User: How can a binder grip a surface that mixes greasy and charged side chains, when burying a charge costs it its water? My target is the murein hydrolase activator EnvC from Acetobacteraceae, and my binder is a nanobody, each numbered sequentially along its chain.

Target: MAGRVVSQFGADGTTGQTWSTPPGARVVSPCSGQVAFADTFRSYGLLLIMDCGDGYHVVLSGLDRLDAGVGQKVSAGEAVGQMGRPSSGRPSLYVELRRRGRAVDPRPWLAGNGRTG

Starting nanobody: QVQLVESGGGLVQAGGSLRLSCAASGRTDRIDLMGWFRRAPGKEREFVATIWWSDGGPFYTDSVKGRFTISRDHAKNTVSLQMNSLRPEDTAVYYCAAIELRSTSSRHRHLRYWGQGTRVTVSA

This is the structural model for those sequences.
Amino acid sequence: MAGRVVSQFGADGTTGQTWSTPPGARVVSPCSGQVAFADTFRSYGLLLIMDCGDGYHVVLSGLDRLDAGVGQKVSAGEAVGQMGRPSSGRPSLYVELRRRGRAVDPRPWLAGNGRTG
Amino acid sequence: QVQLVESGGGLVQAGGSLRLSCAASGRTDRIDLMGWFRRAPGKEREFVATIWWSDGGPFYTDSVKGRFTISRDHAKNTVSLQMNSLRPEDTAVYYCAAIELRSTSSRHRHLRYWGQGTRVTVSA
Repeated sequence: MAGRVVSQFGADGTTGQTWSTPPGARVVSPCSGQVAFADTFRSYGLLLIMDCGDGYHVVLSGLDRLDAGVGQKVSAGEAVGQMGRPSSGRPSLYVELRRRGRAVDPRPWLAGNGRTG
Repeated sequence: QVQLVESGGGLVQAGGSLRLSCAASGRTDRIDLMGWFRRAPGKEREFVATIWWSDGGPFYTDSVKGRFTISRDHAKNTVSLQMNSLRPEDTAVYYCAAIELRSTSSRHRHLRYWGQGTRVTVSA
């Protein structure tokens, strides 16, 4: 993903990462899996949860547009949405990894293919 | 089937507090996530807060962080939203949600259940 981490997993009790991205950045799936939840009822600051198999779920929050809906199968690297263009500053993407419902450090998983789904 | 019943809405002055509750009944053993969404007048429904049923891990939309607290009560199958420092922009119908995120052997369903909503009005 384009952008940089501005808040890291575990810092001061955080359970995910926050990324500062370019305006309009394409958001891609970090896994091959299925969309388990999509907040299709608002036009910005959207939430997407992927079922990545093997007990993994990825939470993506802060998207301006979702390009995938609940039940849709997606491949790793496939676009699932887009970041907005705020009037000032850069948009933020929040990323959280859950294994069997528990928050885990996403860095090892994001560095490799953490799922086979 | 999961049935969700919200309570606790009402009229409150800016700066005040309100506590919403949502009781779940029926087939609740497969719920992974519970939470709250809201719809303000003339706007689309938006995410407010969710809580992971397994470890109680909460997630909040940015506009409510530090003011709202989501919690769960396993014994009563209840999720609550404590809303402090309320603002007129928090005025909305608040909906409870229960979400199954795990696929079954059929692999076709990630189910979501909604309550009927409870109205919160915050006056200036």

Advisor: It has to cover nonpolar patches while leaving polar groups with partners. Here, target strands present A36, F37 and I49 alongside D51, H57 and R98, and a loop carries G101, R102 and A103. All structures and binding effects are predictions and may be mistaken.

User: For the first round, what is your best estimate for S to Y at position 54, L to N at position 101 and S to Y at position 103: stronger, weaker or preserved binding?

Advisor: Far weaker, by this estimate, so the start remains the incumbent. Its S54 hydrogen-bonds to target G101, its L101 rests against target A36, I49 and H57, and its S103 hydrogen-bonds to target D51. The variant cannot be placed reliably, and no single mutation can be blamed.

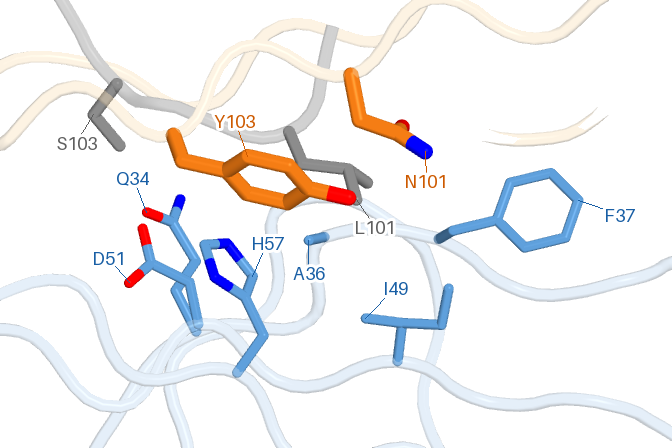
L to N at position 101 and S to Y at position 103, with old side chains gray, new ones orange and target residues, including A36, D51 and H57, blue. Throughout, dashed lines are the polar contacts of just the one model drawn; only those that persist from model to model count as bonds in the text.

User: Is D to Y at position 55 a neutral change for binding?

Advisor: No, it's predicted to be severely detrimental. Binder D55 forms a salt bridge with target R98. Tyrosine removes the charge and adds bulk, either of which could explain why no dependable pose emerges.

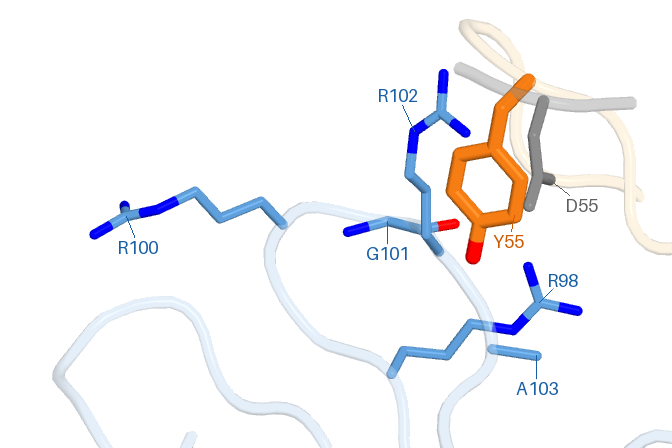
D to Y at position 55, overlaid on the earlier pose near target R98 and G101.

User: Do L to I at position 33, W to I at position 52 and L to I at position 101 do anything to binding?

Advisor: Yes, they greatly weaken predicted binding, leaving the pose uncertain. In the incumbent, W52 lies against target R98 and G101, while L33 only grazes target I49. Isoleucine may cover too little at 52 or branch awkwardly at 101, but these effects aren't separated.

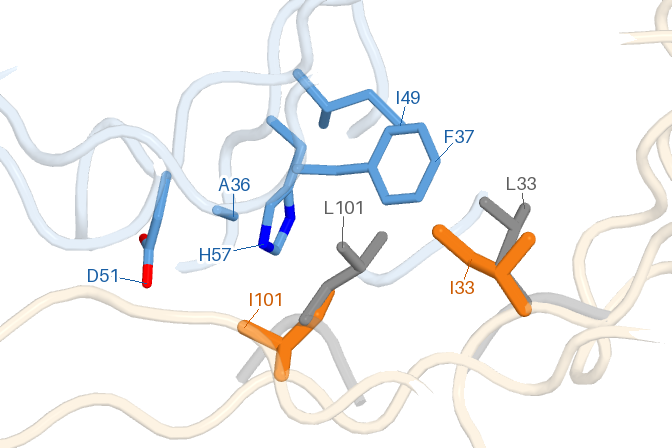
L to I at positions 33 and 101, overlaid on the earlier pose near target F37, I49 and H57.

User: Would a variant with S to A at position 54 outcompete the incumbent?

Advisor: Yes, it's predicted to, and it becomes the incumbent. Serine's hydrogen bond to the target G101 backbone goes, but alanine nestles against target G101 and R102, bonding to the latter through its own backbone. Binder D55 gains a hydrogen bond to the target A103 backbone. A closer fit to this loop may outweigh the packing lost at target F41, L47 and Y94.

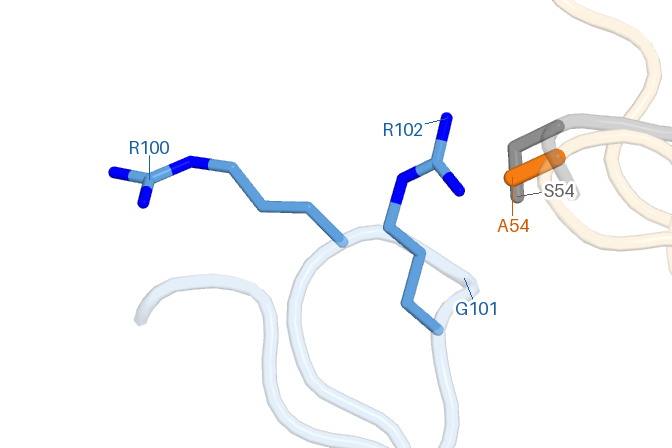
S to A at position 54, beside target R100, G101 and R102.

User: Characterise the effect of S to D at position 105.

Advisor: Neutral: predicted binding is essentially unaltered, and the incumbent stays. Neither side chain makes lasting contact with the target, so the new charge presumably goes unused.

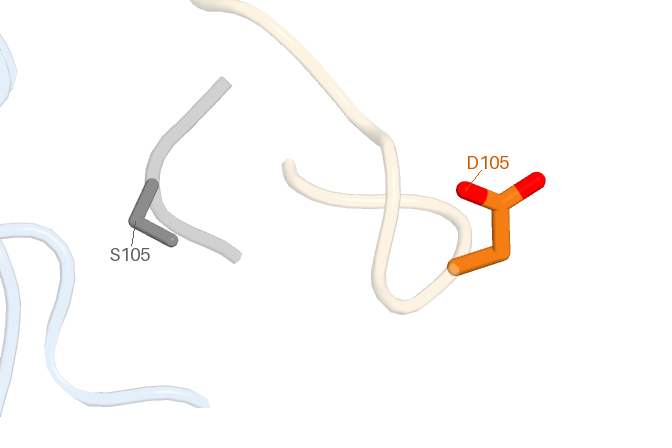
S to D at position 105, with the old binder overlaid on the new pose and no target residue close enough to draw.

User: What is your estimate for D to N at position 55, R to Y at position 102 and R to K at position 112?

Advisor: Binding weakens sharply, by this estimate, with no trustworthy pose. Binder R102 only brushes target D51 and H57, and binder R112 leans on target F37. Asparagine at 55 cannot keep the salt bridge to target R98, making it a suspect, though this round doesn't isolate it.

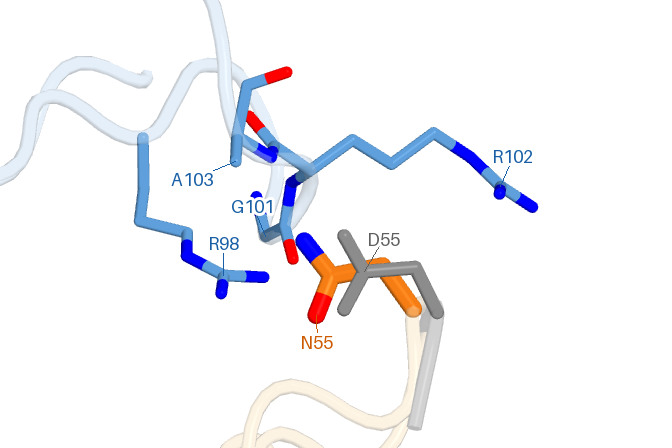
D to N at position 55, overlaid on the earlier pose near target R98, R102 and A103.

User: Is it neutral to combine D to Q at position 55, S to Y at position 103 and S to T at position 105?

Advisor: No, the prediction is strongly detrimental, and the pose is unresolved. Glutamine removes the charge facing target R98, while tyrosine replaces a small serine hydrogen-bonded to target D51. Either seems a likelier cause than binder position 105, which has no stable contact to lose.

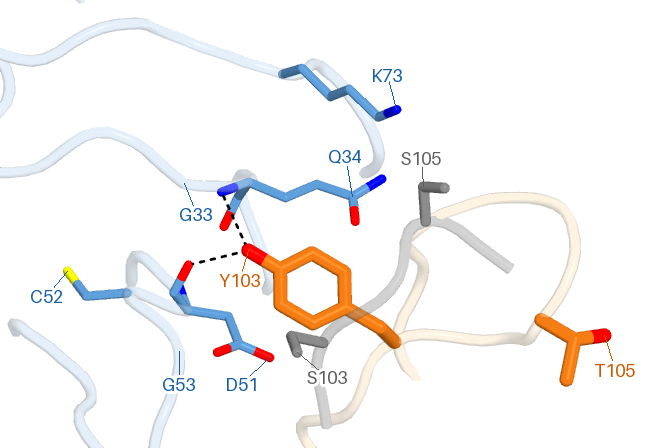
S to Y at position 103 and S to T at position 105, near target Q34 and D51.

User: Does binding change at all with S to Q at position 103, H to R at position 110 and R to Y at position 112?

Advisor: Yes, it's predicted to weaken. Binder Q103 keeps the backbone bond to target D51, but its side chain bonds to target Q34 instead. Binder R110 loses histidine's packing against target Q34 and A36, while binder Y112 still meets target F37. That tentatively points to 103 or 110.

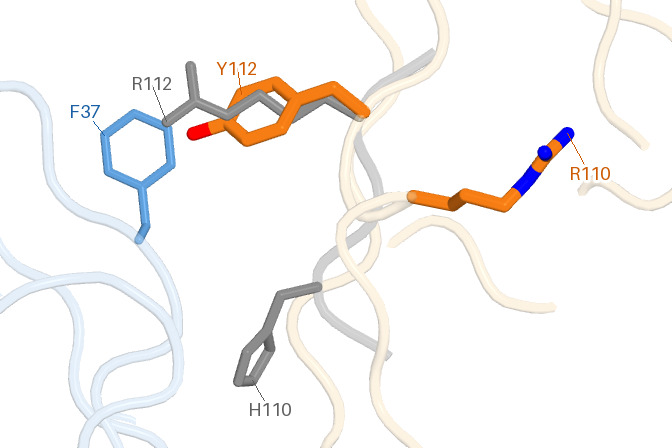
H to R at position 110 and R to Y at position 112 near target F37, with the old binder overlaid on the new pose.

User: Would L to G at position 101 outcompete the incumbent?

Advisor: No, it's expected to lose heavily. Leucine covers target A36, I49 and H57 and makes a backbone hydrogen bond to H57, whereas glycine merely skims target D51 and H57. The pose shifts, and binder A54 and D55 lose their hydrogen bonds to the target loop. The leucine apparently anchors more than its own patch.

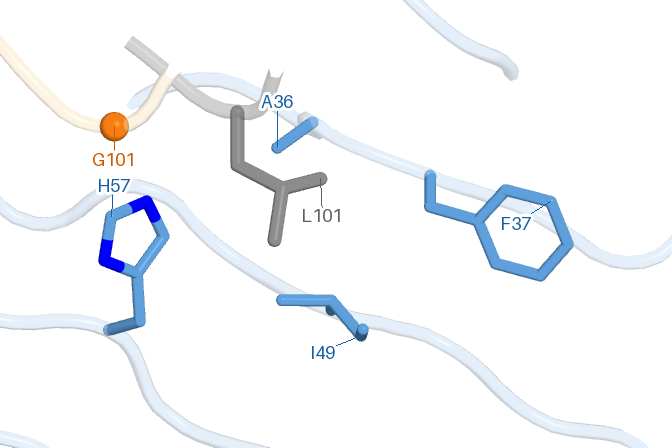
L to G at position 101, facing target A36, I49 and H57.

User: How would you characterise L to W at position 101?

Advisor: Neutral: modelled binding is about the same, so leucine stays. Tryptophan covers the same target residues and hydrogen-bonds to the target A36 backbone, while binder F47 and H108 gain contacts with target L47 and D51, respectively. The patch seems to accept a larger hydrophobe, though the contacts don't explain the lack of gain.

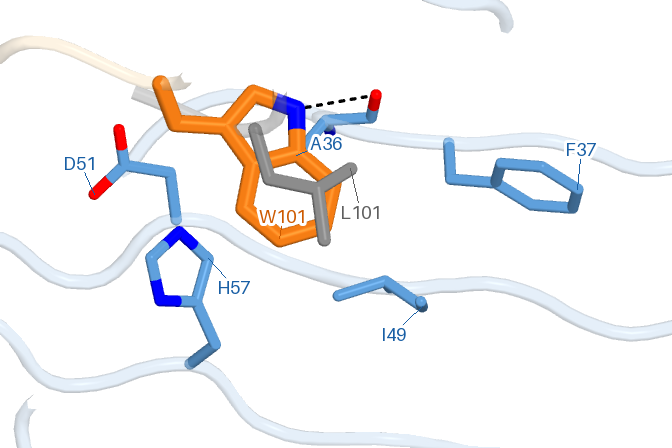
L to W at position 101, facing target A36, I49 and H57.

User: Would you estimate that W to I at position 52, G to N at position 57 and S to F at position 105 strengthen, weaken or preserve binding?

Advisor: They weaken it greatly, by this estimate, and no convincing pose emerges. Binder W52 spans target H57, R98 and G101, whereas the other two positions contribute little contact. Losing the broad ring is a plausible but unproven cause.

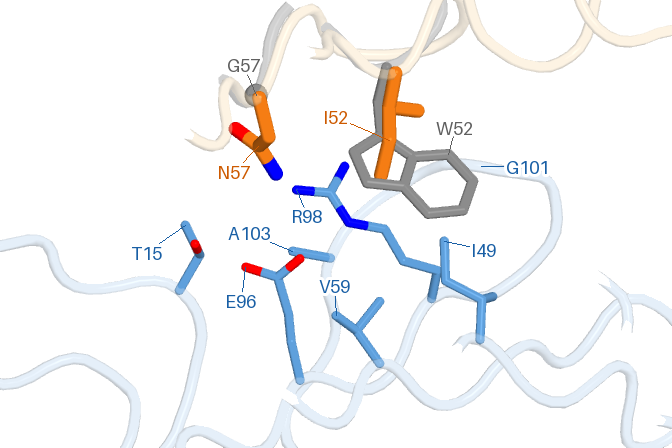
W to I at position 52 and G to N at position 57, overlaid on the earlier pose near target V59, R98 and G101.

User: Are I to Y at position 99, T to S at position 104 and L to A at position 111 neutral together?

Advisor: No, they're predicted to be beneficial, and all three join A54 in the incumbent. Tyrosine sits against target F37, as isoleucine does. Binder position 104 loses a faint touch on target D51, and 111 has no persistent contact either way. Binder L33 now reaches target F37, and binder W52 reaches target I49. Aromatic packing or a resettled CDR3 loop might help, but the credit belongs to the set.

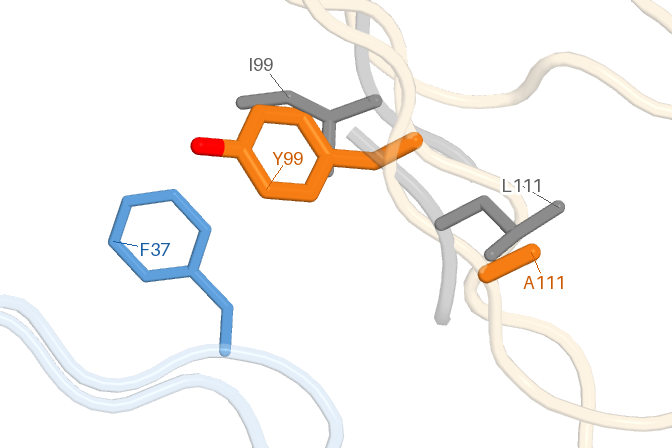
I to Y at position 99 and L to A at position 111, with target F37.

User: Do D to R at position 55, L to F at position 101 and H to Y at position 110 affect binding at all?

Advisor: Yes, predicted binding falls steeply, with no reliable placement. Arginine puts a positive charge where aspartate pairs with target R98, so repulsion is plausible. Leucine's fit against target A36 and H57, and histidine's hydrogen bond to target D51, may also suffer.

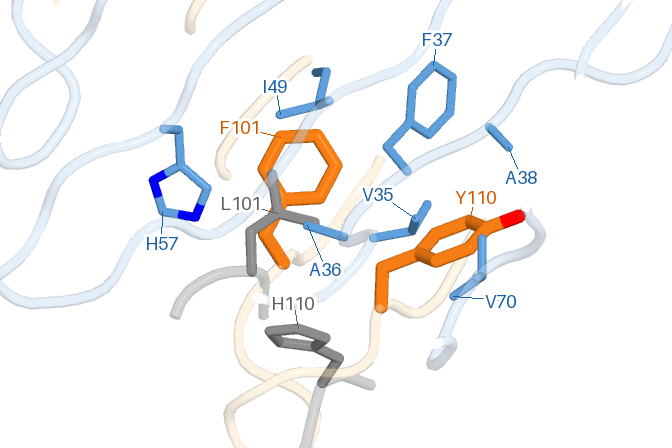
L to F at position 101 and H to Y at position 110, near target A36, F37 and H57.

User: Would D to Q at position 55, S to K at position 103 and H to L at position 110 beat the incumbent?

Advisor: No, that variant is expected to lose by a wide margin. It gives up the charge paired with target R98 and the histidine bonded to target D51. Lysine could in principle pair with that aspartate, but the pose is too uncertain to tell.

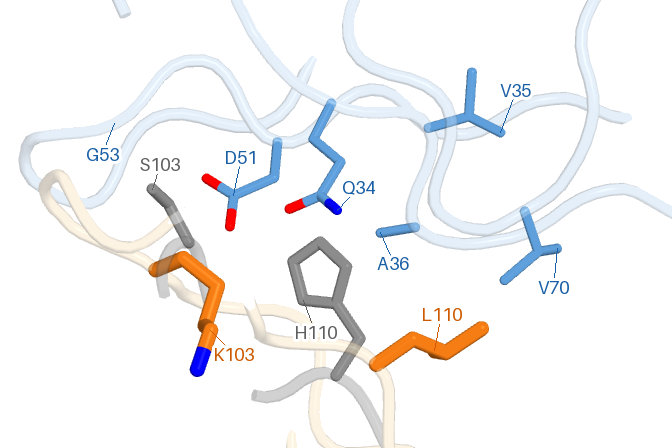
S to K at position 103 and H to L at position 110, overlaid on the earlier pose near target Q34, A36 and D51.

User: Characterise G to W at position 57, Y to L at position 99 and H to M at position 110.

Advisor: Unfavourable: predicted binding suffers badly. Tryptophan gains packing and a hydrogen bond at target T15, and leucine still touches target F37. However, methionine meets target V70 in place of histidine's partners Q34, A36 and D51. Binder L33 and W52 also lose packing, which new contacts from binder E46 and R112 apparently cannot offset.

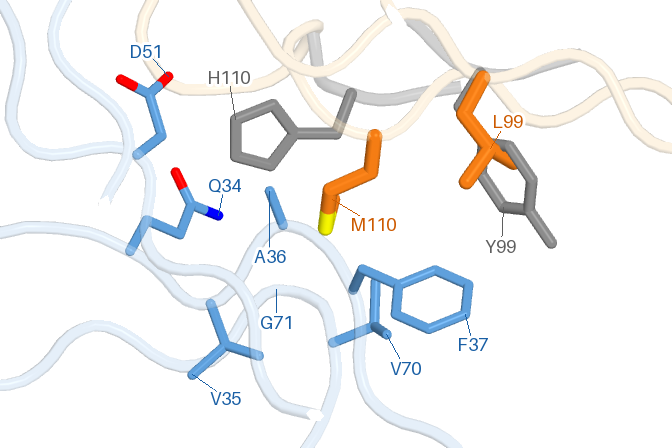
Y to L at position 99 and H to M at position 110, near target F37, D51 and V70.

User: What is your best estimate for G to N at position 57, Y to F at position 99 and S to N at position 104?

Advisor: Weaker binding, by this estimate. Where glycine hardly reaches target R98, binder N57 hydrogen-bonds to it and to target T15. Binder F99 retains contact with target F37, and binder N104 has no regular partner. These contacts don't explain the decline.

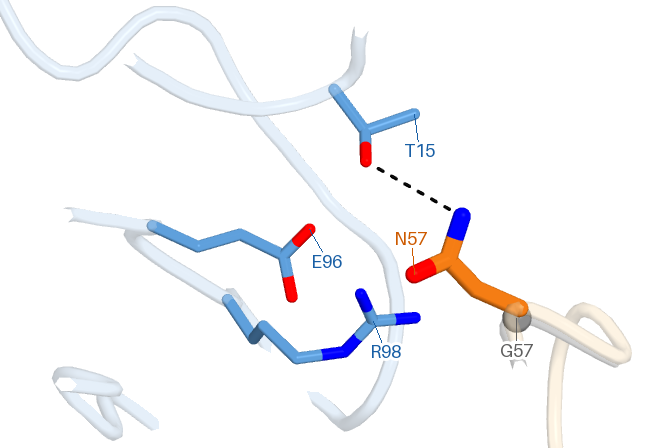
G to N at position 57, near target T15, E96 and R98.

User: Is the combination of F to H at position 59, S to R at position 103 and H to N at position 110 neutral?

Advisor: No, it's computed to be detrimental. Binder H59 stays against target L47 and swaps packing for a hydrogen bond at target S61. Binder R103 adds a salt bridge to target D51 and touches target Q34. Binder N110 bonds to the target A36 backbone but loses histidine's contacts. The new polar bonds may not repay the lost packing and the cost of shedding water.

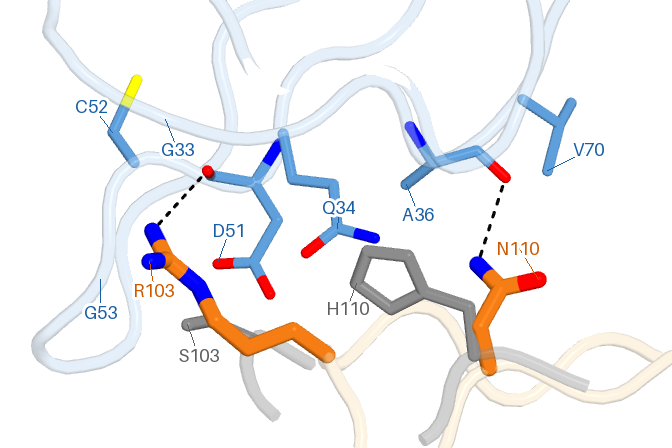
S to R at position 103 and H to N at position 110, near target Q34, A36 and D51.

User: Do W to D at position 52, D to Q at position 55 and L to F at position 101 do anything to binding?

Advisor: Yes, they're predicted to weaken it drastically, leaving no credible pose. The incumbent's W52 covers target I49, H57, V59, R98 and G101, a partly greasy surface that aspartate probably suits poorly. The charge at binder position 55 goes too, so phenylalanine's own effect is unknown.

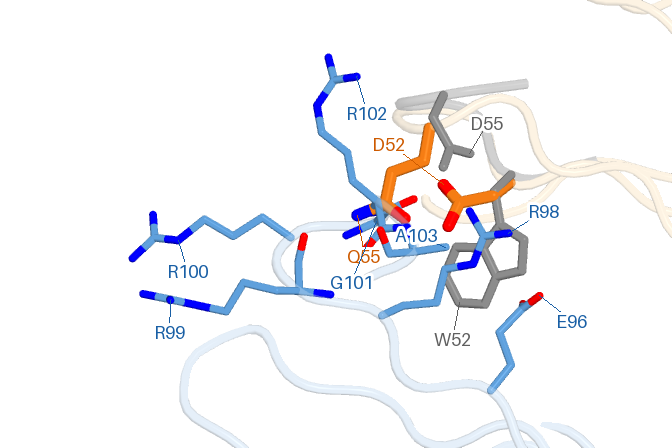
W to D at position 52 and D to Q at position 55, overlaid on the earlier pose near target R98, G101 and R102.

User: Which design ranks highest overall, and what does this target want?

Advisor: The top design carries S to A at position 54, I to Y at position 99, T to S at position 104 and L to A at position 111. It is predicted to bind far better than the start, with a confidently modelled interface.

Its sequence: QVQLVESGGGLVQAGGSLRLSCAASGRTDRIDLMGWFRRAPGKEREFVATIWWADGGPFYTDSVKGRFTISRDHAKNTVSLQMNSLRPEDTAVYYCAAYELRSSSSRHRHARYWGQGTRVTVSA

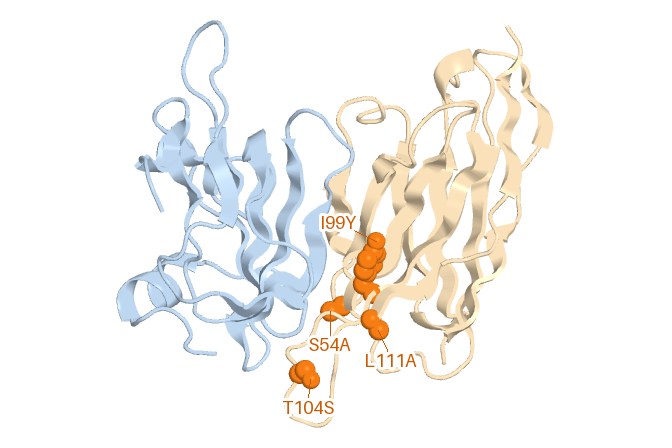
The whole final complex, with the target pale blue, the binder pale orange and side chains that differ from the start as orange spheres.

In the binder's CDR2, the predictions favour aspartate at 55 to pair with target R98, and a small alanine at 54 against the target loop. They also support keeping broad aromatics at 52 and 59, though that evidence comes from combined mutations.

In CDR3, they favour a substantial hydrophobe at 101, leucine or tryptophan, over target A36 and H57. Less directly, they support binder Y99 against target F37, in the company of binder S104 and A111, and binder S103 and H110 beside target D51.

The predictions argue against removing the negative charge at 55, stripping the side chain from 101 or shrinking the ring at 52. They also caution against trading established packing for extra hydrogen bonds, since added contacts alone do not ensure better predicted binding.